# A nanobody against a lactoylglutathione lyase family enzyme

A tryptophan on a surface loop marks this site on the target, a catechol 2,3-dioxygenase-like lactoylglutathione lyase family enzyme from Actinomycetes. All structures and outcomes here are computed rather than measured, and real binding may differ.

Target: MQVTGITANLSVPDIGAARDFYVDYLGLSVEAFNMGWVARYQSPDGQAVVQLVTRDATAPQDSVISIHVGDDIDEAYEEAKKRGFEIVHPLTTEAWGLRRFFVRAPDGNLINVTSHKDA

Starting nanobody: QVQLAESGGGLVQAGGSLRLSCAASGRDFIIAHMGWFRQAPGKERDFVAGISLEFGRTYYADSVKGRFTITRDNYKNTLYLQMDSLKPEDTAVYYCKGAYYDLSTPLYGEVWGQGTLVTVSS

Predicted complex (target, then binder):
Amino acid sequence: MQVTGITANLSVPDIGAARDFYVDYLGLSVEAFNMGWVARYQSPDGQAVVQLVTRDATAPQDSVISIHVGDDIDEAYEEAKKRGFEIVHPLTTEAWGLRRFFVRAPDGNLINVTSHKDA
Amino acid sequence: QVQLAESGGGLVQAGGSLRLSCAASGRDFIIAHMGWFRQAPGKERDFVAGISLEFGRTYYADSVKGRFTITRDNYKNTLYLQMDSLKPEDTAVYYCKGAYYDLSTPLYGEVWGQGTLVTVSS
């Protein structure tokens, strides 16, 4: 299994207010999307990525990081099961190709493992 | 290209209901998030409700909590907004927005629909 990328999902009270730090100070200036409750910011070369997610009082964030394993995702899923890690969401193929599962780390963190490939 | 098409807008009396639909179409994309926004005359476009496929959650603006319900048909890539207990202040053009991953580039992107008008008369 080879991890090719990690996306941090950072809880913020307000995405607009957070831009001074993440966009202006850190230079994550490419806004790939902004849905109001989640926005994806990237460095100009696309190598550094964060997603800013607003905290809803009734729906806290489930996953802190997303792990990109590309074509290794079947192997990653079988190894997670073999090791006895808690599978919170089974390996699912999205409508035309993205595949993922959610596994809980022994420390309780929920990890989204995806078939994303990094360029 | 990913395209979004809204439908279901119209004229309704205060206290009434409408159901909006947003169909996503195109090739080689994964929808990560979809949502509804609205723009009243002379105002900015405001968030209404959203669904995250990535996080498995729904989100609502405070002004619509308990009155609006967002759902999605996974097989049809169609987003719905059930709007109940409508008020005159809900009058706006409603836009669907999607955040997607383009499998061919491969890059994330976003797309807006063209909007559907909802008018709530008193």
């Amino acid at each position: 299994m080879q991890v090719t990328g990690i996306t941090a999902n950072l809880s913020v009270p307000d995405i607009g207010a957070a831009r001074d730090f993440y966009v202006d100070y850190l230079g994550l200036s490419v806004e790939a999307f902004n849905m109001g409750w989640v926005a994806r910011y990237q460095s100009p070369d696309g190598q550094a990525v964060v997603q800013l997610v607003t905290r809803d009082a009734t729906a806290p964030q489930d996953s802190v990081i997303s792990i990109h394993v590309g074509d290794d995702i079947d192997e990653a899923y079988e190894e997670a099961k073999k090791r006895g890690f808690e599978i919170v969401h089974p390996l699912t193929t999205e409508a035309w190709g993205l595949r993922r599962f959610f596994v809980r780390a022994p420390d309780g963190n929920l990890i989204n493992v995806t078939s994303h490939k990094d360029a | 290209q990913v395209q979004l098409a809204e439908s279901g807008g119209g004229l309704v009396q205060a206290g009434g209901s409408l159901r909006l639909s947003c169909a996503a179409s195109g090739r080689d994309f994964i929808i990560a998030h979809m949502g509804w926004f609205r723009q009243a005359p002379g105002k900015e476009r405001d968030f209404v409700a959203g669904i995250s496929l990535e996080f498995g959650r729904t989100y609502y603006a405070d002004s619509v909590k308990g009155r609006f319900t967002i759902t999605r048909d996974n097989y049809k890539n169609t987003l719905y907004l059930q709007m109940d207990s409508l008020k005159p202040e809900d009058t706006a053009v409603y836009y669907c927005k999607g955040a997607y991953y383009d499998l061919s580039t491969p890059l994330y992107g976003e797309v807006w629909g063209q909007g559907t008008l909802v008018t709530v008369s008193s």

That tryptophan is target Trp37, which meets binder His33, Phe47, Ser52 and Tyr59. Residues belong to the binder unless marked as the target's, and numbering is sequential, without an antibody scheme. Each variant is made from the parent, the best design so far.

## Tyr108→Asp

Tyr108→Asp has a favorable predicted effect on binding. The CDR3 tyrosine lies against target Phe33, Arg40 and His116, hydrogen-bonding to the last. Aspartate instead forms a salt bridge with target Arg40 and a backbone hydrogen bond with target Gln42. Charge pairing plausibly helps, although the pose also shifts, bringing Tyr101 onto target Phe33 and Arg40. This variant becomes the parent.

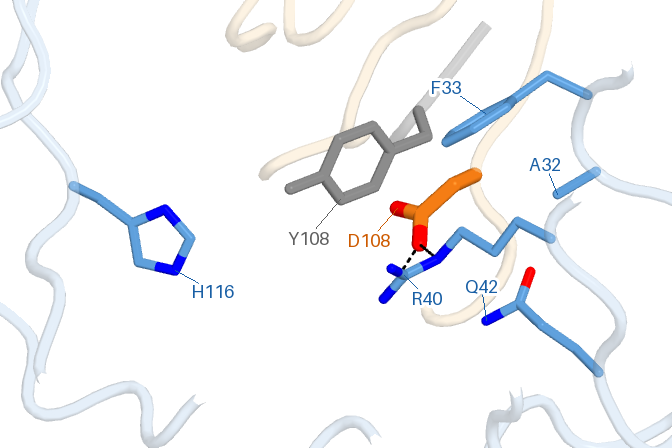
Tyr108→Asp near target Phe33, Arg40 and Gln42, with the old side chain gray, the new one orange and target residues blue. Dashes in these pictures mark polar contacts in a single prediction; a bond that most other predictions lack is treated as absent in the text.

## Met34→Gln and Gly50→Ala

Introducing Met34→Gln and Gly50→Ala increases predicted affinity. Position 34 in CDR1 only grazes the target either way. In CDR2, alanine adds a methyl group that packs against target Trp37, which glycine hardly reaches. That is the likelier benefit, but neither mutation is tested alone. Both carry forward.

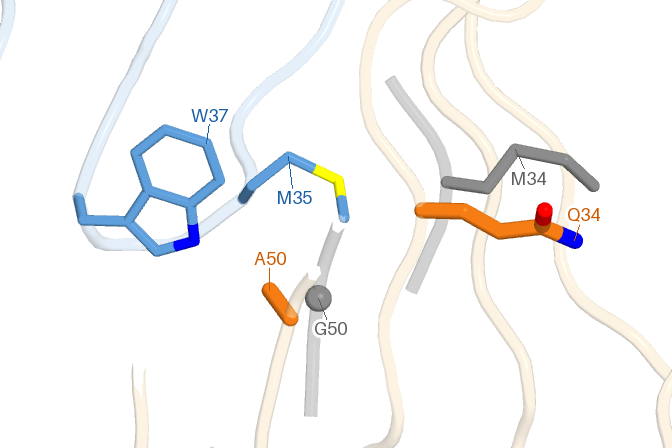
Met34→Gln and Gly50→Ala with target Met35 and Trp37.

## Asp28→Ser, Ala32→Tyr, Ser104→Arg and Asp108→Tyr

With Asp28→Ser, Ala32→Tyr, Ser104→Arg and Asp108→Tyr, the binder is predicted to bind more tightly. In CDR1, Ala32 only brushes target Trp96, whereas tyrosine packs against target Trp96 and Leu98 and hydrogen-bonds to target His116. Restoring Tyr108 trades the salt bridge for packing on target Phe33 and Arg40. Positions 28 and 104 make no lasting contact before or after.

Tyr32 is an attractive explanation, though its contribution is not isolated, and the earlier salt bridge appears dispensable. All four mutations enter the parent.

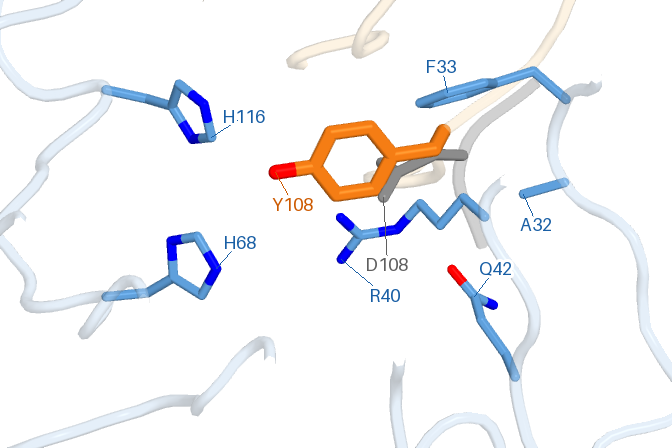
Asp108→Tyr beside target Phe33, Arg40 and Gln42.

## Ile30→Tyr, Leu53→Arg, Phe55→Thr and Tyr101→His

When Ile30→Tyr, Leu53→Arg, Phe55→Thr and Tyr101→His are introduced, predicted binding is greatly weakened. In the parent, Ile30 and Leu53 touch target Trp96, Phe55 covers target Trp37 and Val53, and Tyr101 meets target His116. The variant has no reliable pose, so its contacts are unknown. Putting charged or polar groups into these packing positions may be costly. The parent stays.

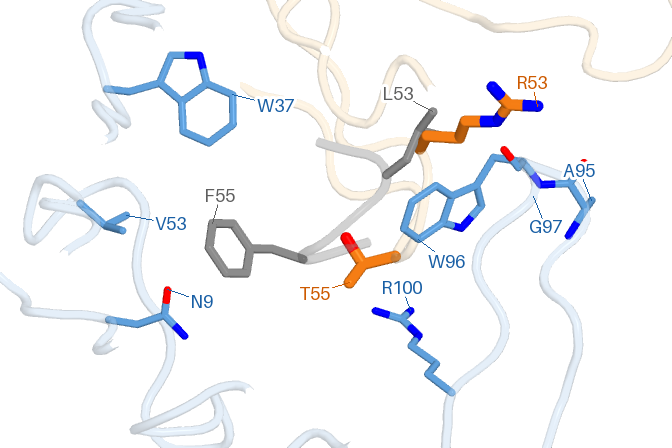
Phe55→Thr and Leu53→Arg laid onto the parent's pose, near target Trp37, Val53 and Trp96.

## Tyr32→Phe, His33→Lys, Phe55→Asn and Tyr108→Ser

The variant with Tyr32→Phe, His33→Lys, Phe55→Asn and Tyr108→Ser is modelled as a severely compromised binder and is dropped. Its placement is uncertain. Phenylalanine lacks the hydroxyl Tyr32 can offer target His116, and the other mutations all remove rings. His33 normally nestles among target Phe33, Met35, Trp37 and Val38, probably a poor setting for lysine's charge.

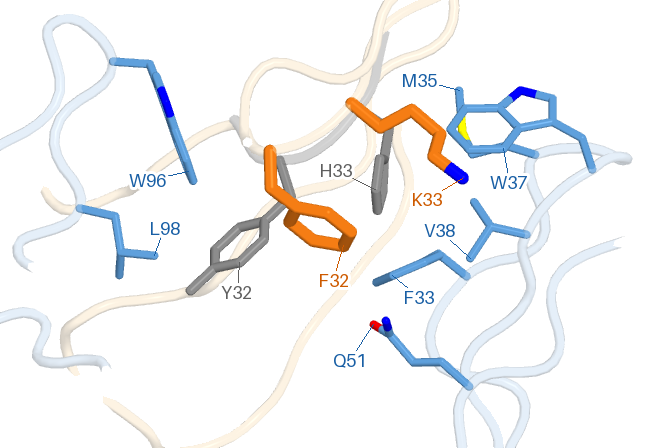
His33→Lys and Tyr32→Phe on the parent's pose, near target Phe33, Met35, Trp37 and Trp96.

## Ala99→Asn

Ala99→Asn has a strongly unfavorable predicted effect, and no dependable pose emerges. This CDR3 alanine sits against target Phe33 and Met35. Asparagine is larger and needs hydrogen-bond partners that those side chains scarcely provide, so size and polarity may both count against it. Alanine stays.

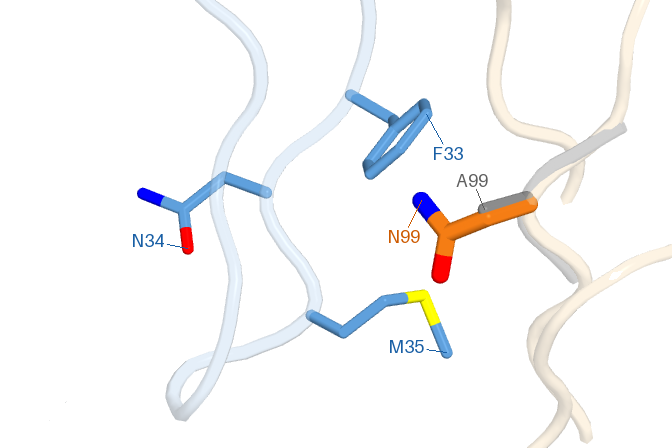
Ala99→Asn on the parent's pose, beside target Phe33, Asn34 and Met35.

## Ile30→Leu, Glu54→Ile, Gly98→Thr and Tyr101→Met

Introducing Ile30→Leu, Glu54→Ile, Gly98→Thr and Tyr101→Met sharply decreases predicted affinity, leaving the pose unresolved. Glu54 in CDR2 hydrogen-bonds to target Gln51, which an isoleucine side chain cannot do, and makes a backbone hydrogen bond with target Arg100. The other mutations reshape side chains at target Trp96 and His116 and add bulk near target Met35. Any could be responsible, and none is kept.

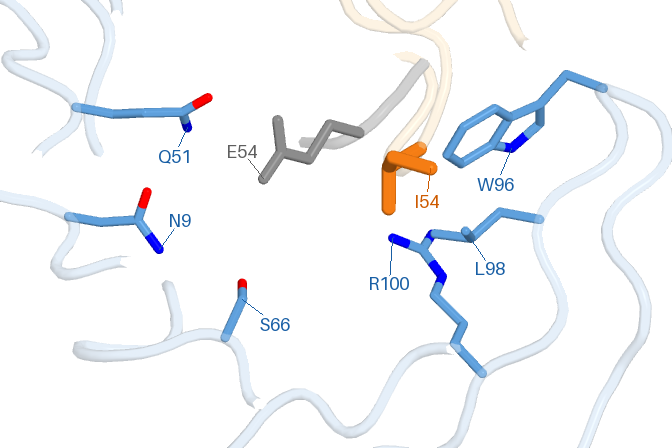
Glu54→Ile on the parent's pose, near target Gln51 and Arg100.

## Leu53→Tyr, Tyr59→Asp, Leu103→Glu and Tyr108→Trp

With Leu53→Tyr, Tyr59→Asp, Leu103→Glu and Tyr108→Trp, the binder is expected to bind far more loosely. Tyr53 still meets target Trp96, and Trp108 keeps the old packing while reaching target His116. However, position 59 lets go of target Trp37 and Ala57, and position 103 of target His116 and Ala119. The carboxylates seem poor substitutes for these packing side chains, and the parent stands.

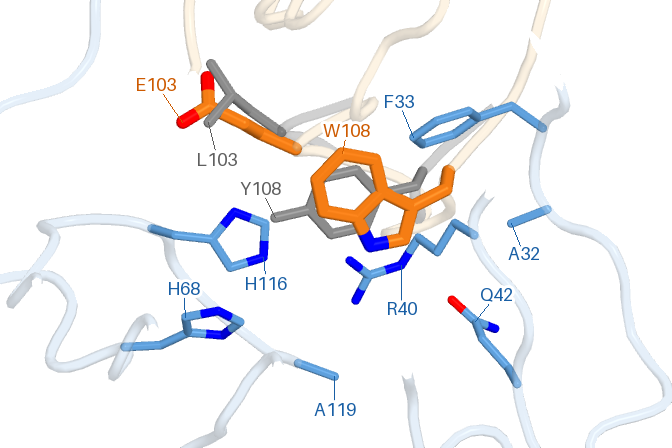
Tyr108→Trp and Leu103→Glu with target Phe33, Arg40, His116 and Ala119.

## Ala99→Leu

When Ala99→Leu is introduced, predicted binding is much weakened. Leucine touches target Phe33 and Met35 as alanine does, but Ser52 and Phe55 lose their packing on target Trp37. Since polar and nonpolar replacements both fare badly, the likely constraint is space, with extra bulk disturbing the fit elsewhere. Alanine is retained.

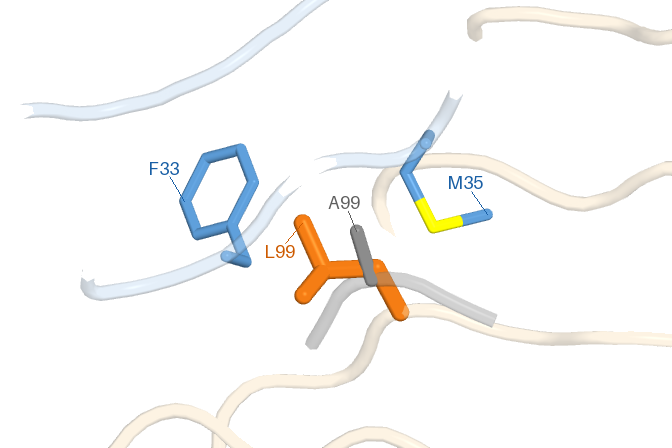
Ala99→Leu beside target Phe33 and Met35.

## Ala50→Val, Arg57→Val, Ala99→Phe and Tyr101→Val

The variant with Ala50→Val, Arg57→Val, Ala99→Phe and Tyr101→Val is predicted to be a far poorer binder and is discarded. It cannot be placed with confidence. Valine cannot reproduce Arg57's salt bridge with target Asp62 or Tyr101's ring against target His116. Both alanines also grow, and Phe99 fits the suspected crowding, though it cannot be singled out.

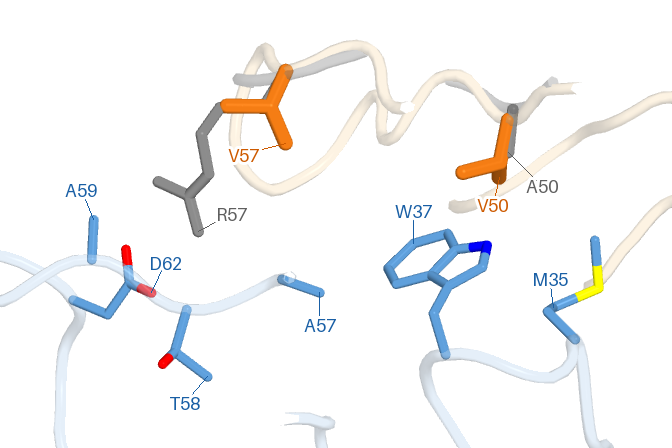
Arg57→Val and Ala50→Val on the parent's pose, near target Trp37, Ala57 and Asp62.

## Tyr59→Asn

Tyr59→Asn has an unfavorable predicted effect. The CDR2 tyrosine packs against target Trp37 and Ala57 and hydrogen-bonds to the latter's backbone, while asparagine merely skims target Asp56. His33, Ser52 and Phe55 also stop packing on target Trp37, although Phe37 starts to and Ser52 gains a hydrogen bond there. The tyrosine probably helps organize this cluster, and it stays.

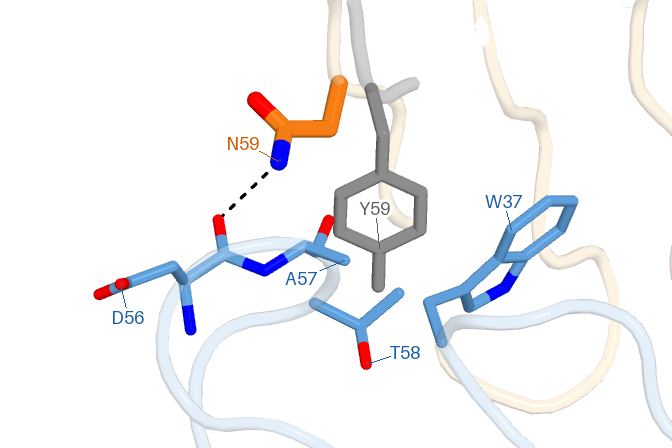
Tyr59→Asn with target Trp37, Asp56 and Ala57.

## Ile31→Phe, Gly35→Asp, Leu53→Phe and Glu110→Val

Introducing Ile31→Phe, Gly35→Asp, Leu53→Phe and Glu110→Val greatly decreases predicted affinity, with no trustworthy pose. Glu110 in CDR3 rests on target Phe33 and hydrogen-bonds to the backbone of target Asn34, a bond valine's side chain cannot make. Aspartate adds charge near target Met35, and the phenylalanines add bulk near target Trp96. Their effects cannot be separated, and the parent remains.

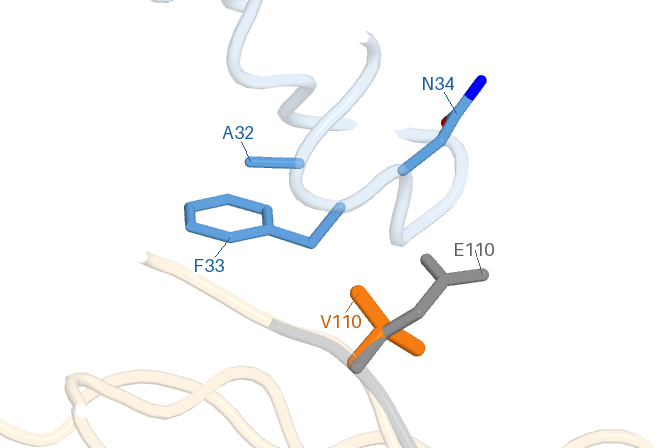
Glu110→Val on the parent's pose, beside target Ala32, Phe33 and Asn34.

## Tyr32→Ser and Tyr108→Phe

With Tyr32→Ser and Tyr108→Phe, the binder is expected to bind much more loosely. Phe108 preserves the packing on target Phe33 and Arg40, but Ser32 loses the contacts with target Trp96, Leu98 and His116. This points toward position 32, without proving it: serine has a hydroxyl but lacks tyrosine's ring and reach. Both tyrosines stay.

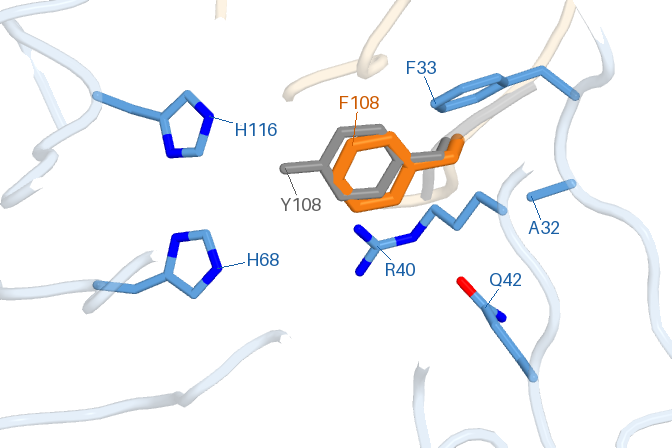
Tyr108→Phe with target Phe33, Arg40 and His116.

## Ile30→Leu, Tyr32→Lys, Gly35→Leu and Leu103→Phe

When Ile30→Leu, Tyr32→Lys, Gly35→Leu and Leu103→Phe are introduced, predicted binding is severely weakened and the pose is indeterminate. In the parent, Ile30, Tyr32 and Leu103 together cover target Trp96, Leu98, His116 and Ala119. New shapes and a charge may disrupt that fit, while Leu35 could crowd target Met35. None carries forward.

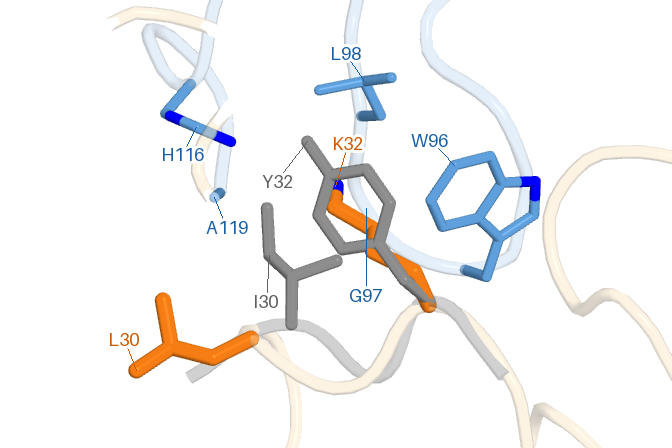
Ile30→Leu and Tyr32→Lys on the parent's pose, near target Trp96, Leu98 and His116.

## Ile31→Tyr and Gly98→Thr

The variant with Ile31→Tyr and Gly98→Thr is modelled as a much weaker binder and is set aside. Before and after, position 31 only grazes target Trp96 and position 98 target Met35. Framework Asn74 loses contact with target Trp96, but the contacts do not explain so large a drop.

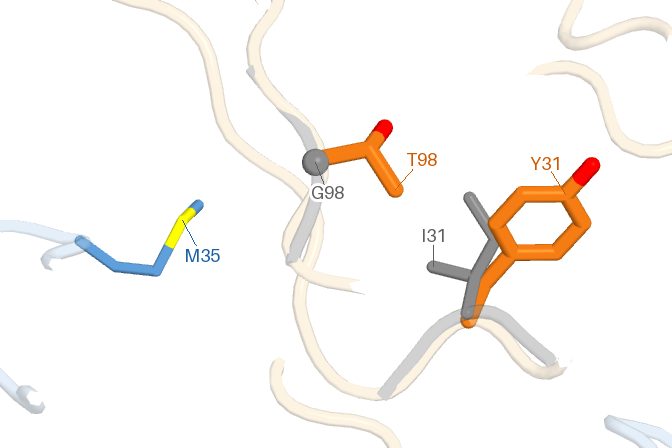
Ile31→Tyr and Gly98→Thr with target Met35.

## Ile30→Thr

Ile30→Thr has a strongly unfavorable predicted effect. The CDR1 isoleucine spans target Trp96, His116 and Ala119, whereas threonine reaches only the tryptophan. Asn74 also leaves target Trp96, and Arg57 loses its hydrogen bond to the backbone of target Ala57. Threonine is similarly branched, so isoleucine's longer, nonpolar side chain probably matters. Isoleucine stays.

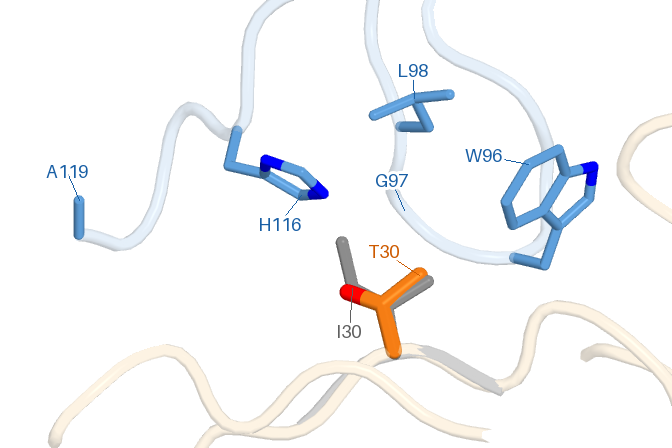
Ile30→Thr with target Trp96, His116 and Ala119.

## What this target wants from a binder

The best design carries Asp28→Ser, Ala32→Tyr, Met34→Gln, Gly50→Ala and Ser104→Arg, with Tyr108 restored. Its interface is confidently modelled, and its predicted binding far exceeds that of the start.

Final nanobody: QVQLAESGGGLVQAGGSLRLSCAASGRSFIIYHQGWFRQAPGKERDFVAAISLEFGRTYYADSVKGRFTITRDNYKNTLYLQMDSLKPEDTAVYYCKGAYYDLRTPLYGEVWGQGTLVTVSS

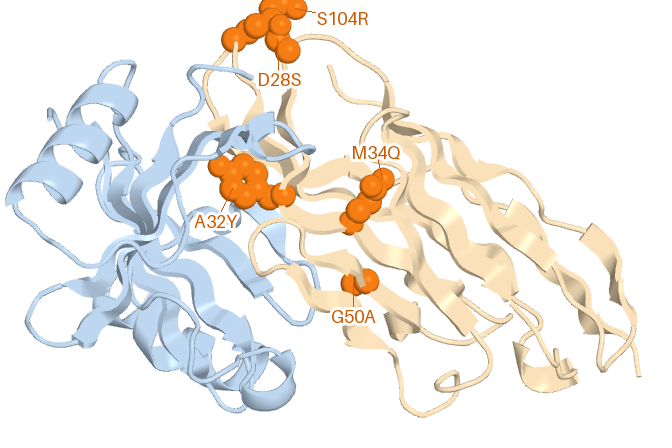
The whole final complex, target pale blue and binder pale orange, with side chains that differ from the start as orange spheres.

The predictions favor close packing around both target tryptophans. Target Trp37 is surrounded by the rings of His33, Phe47, Phe55 and Tyr59 and the small Ala50 and Ser52. The patch from target Trp96 to His116 and Ala119 suits nonpolar Ile30, Leu53 and Leu103, alongside tyrosines at 32 and 101. Target Phe33 and Met35 favor a small alanine at 99.

Polar anchors complete the modelled interface: Glu54 to target Gln51, Arg57 to target Asp62, and Lys97 and Glu110 to the backbone of target Asn34. Position 108, facing target Arg40, accommodates tyrosine or aspartate depending on context.

The clearest predicted costs, each shown by a single mutation, come from enlarging Ala99 or replacing Ile30 or Tyr59 with a smaller polar residue. Grouped mutations suggest, less firmly, avoiding new charges in the packed patches, loss of the polar anchors, and added bulk at Gly35 or Gly98.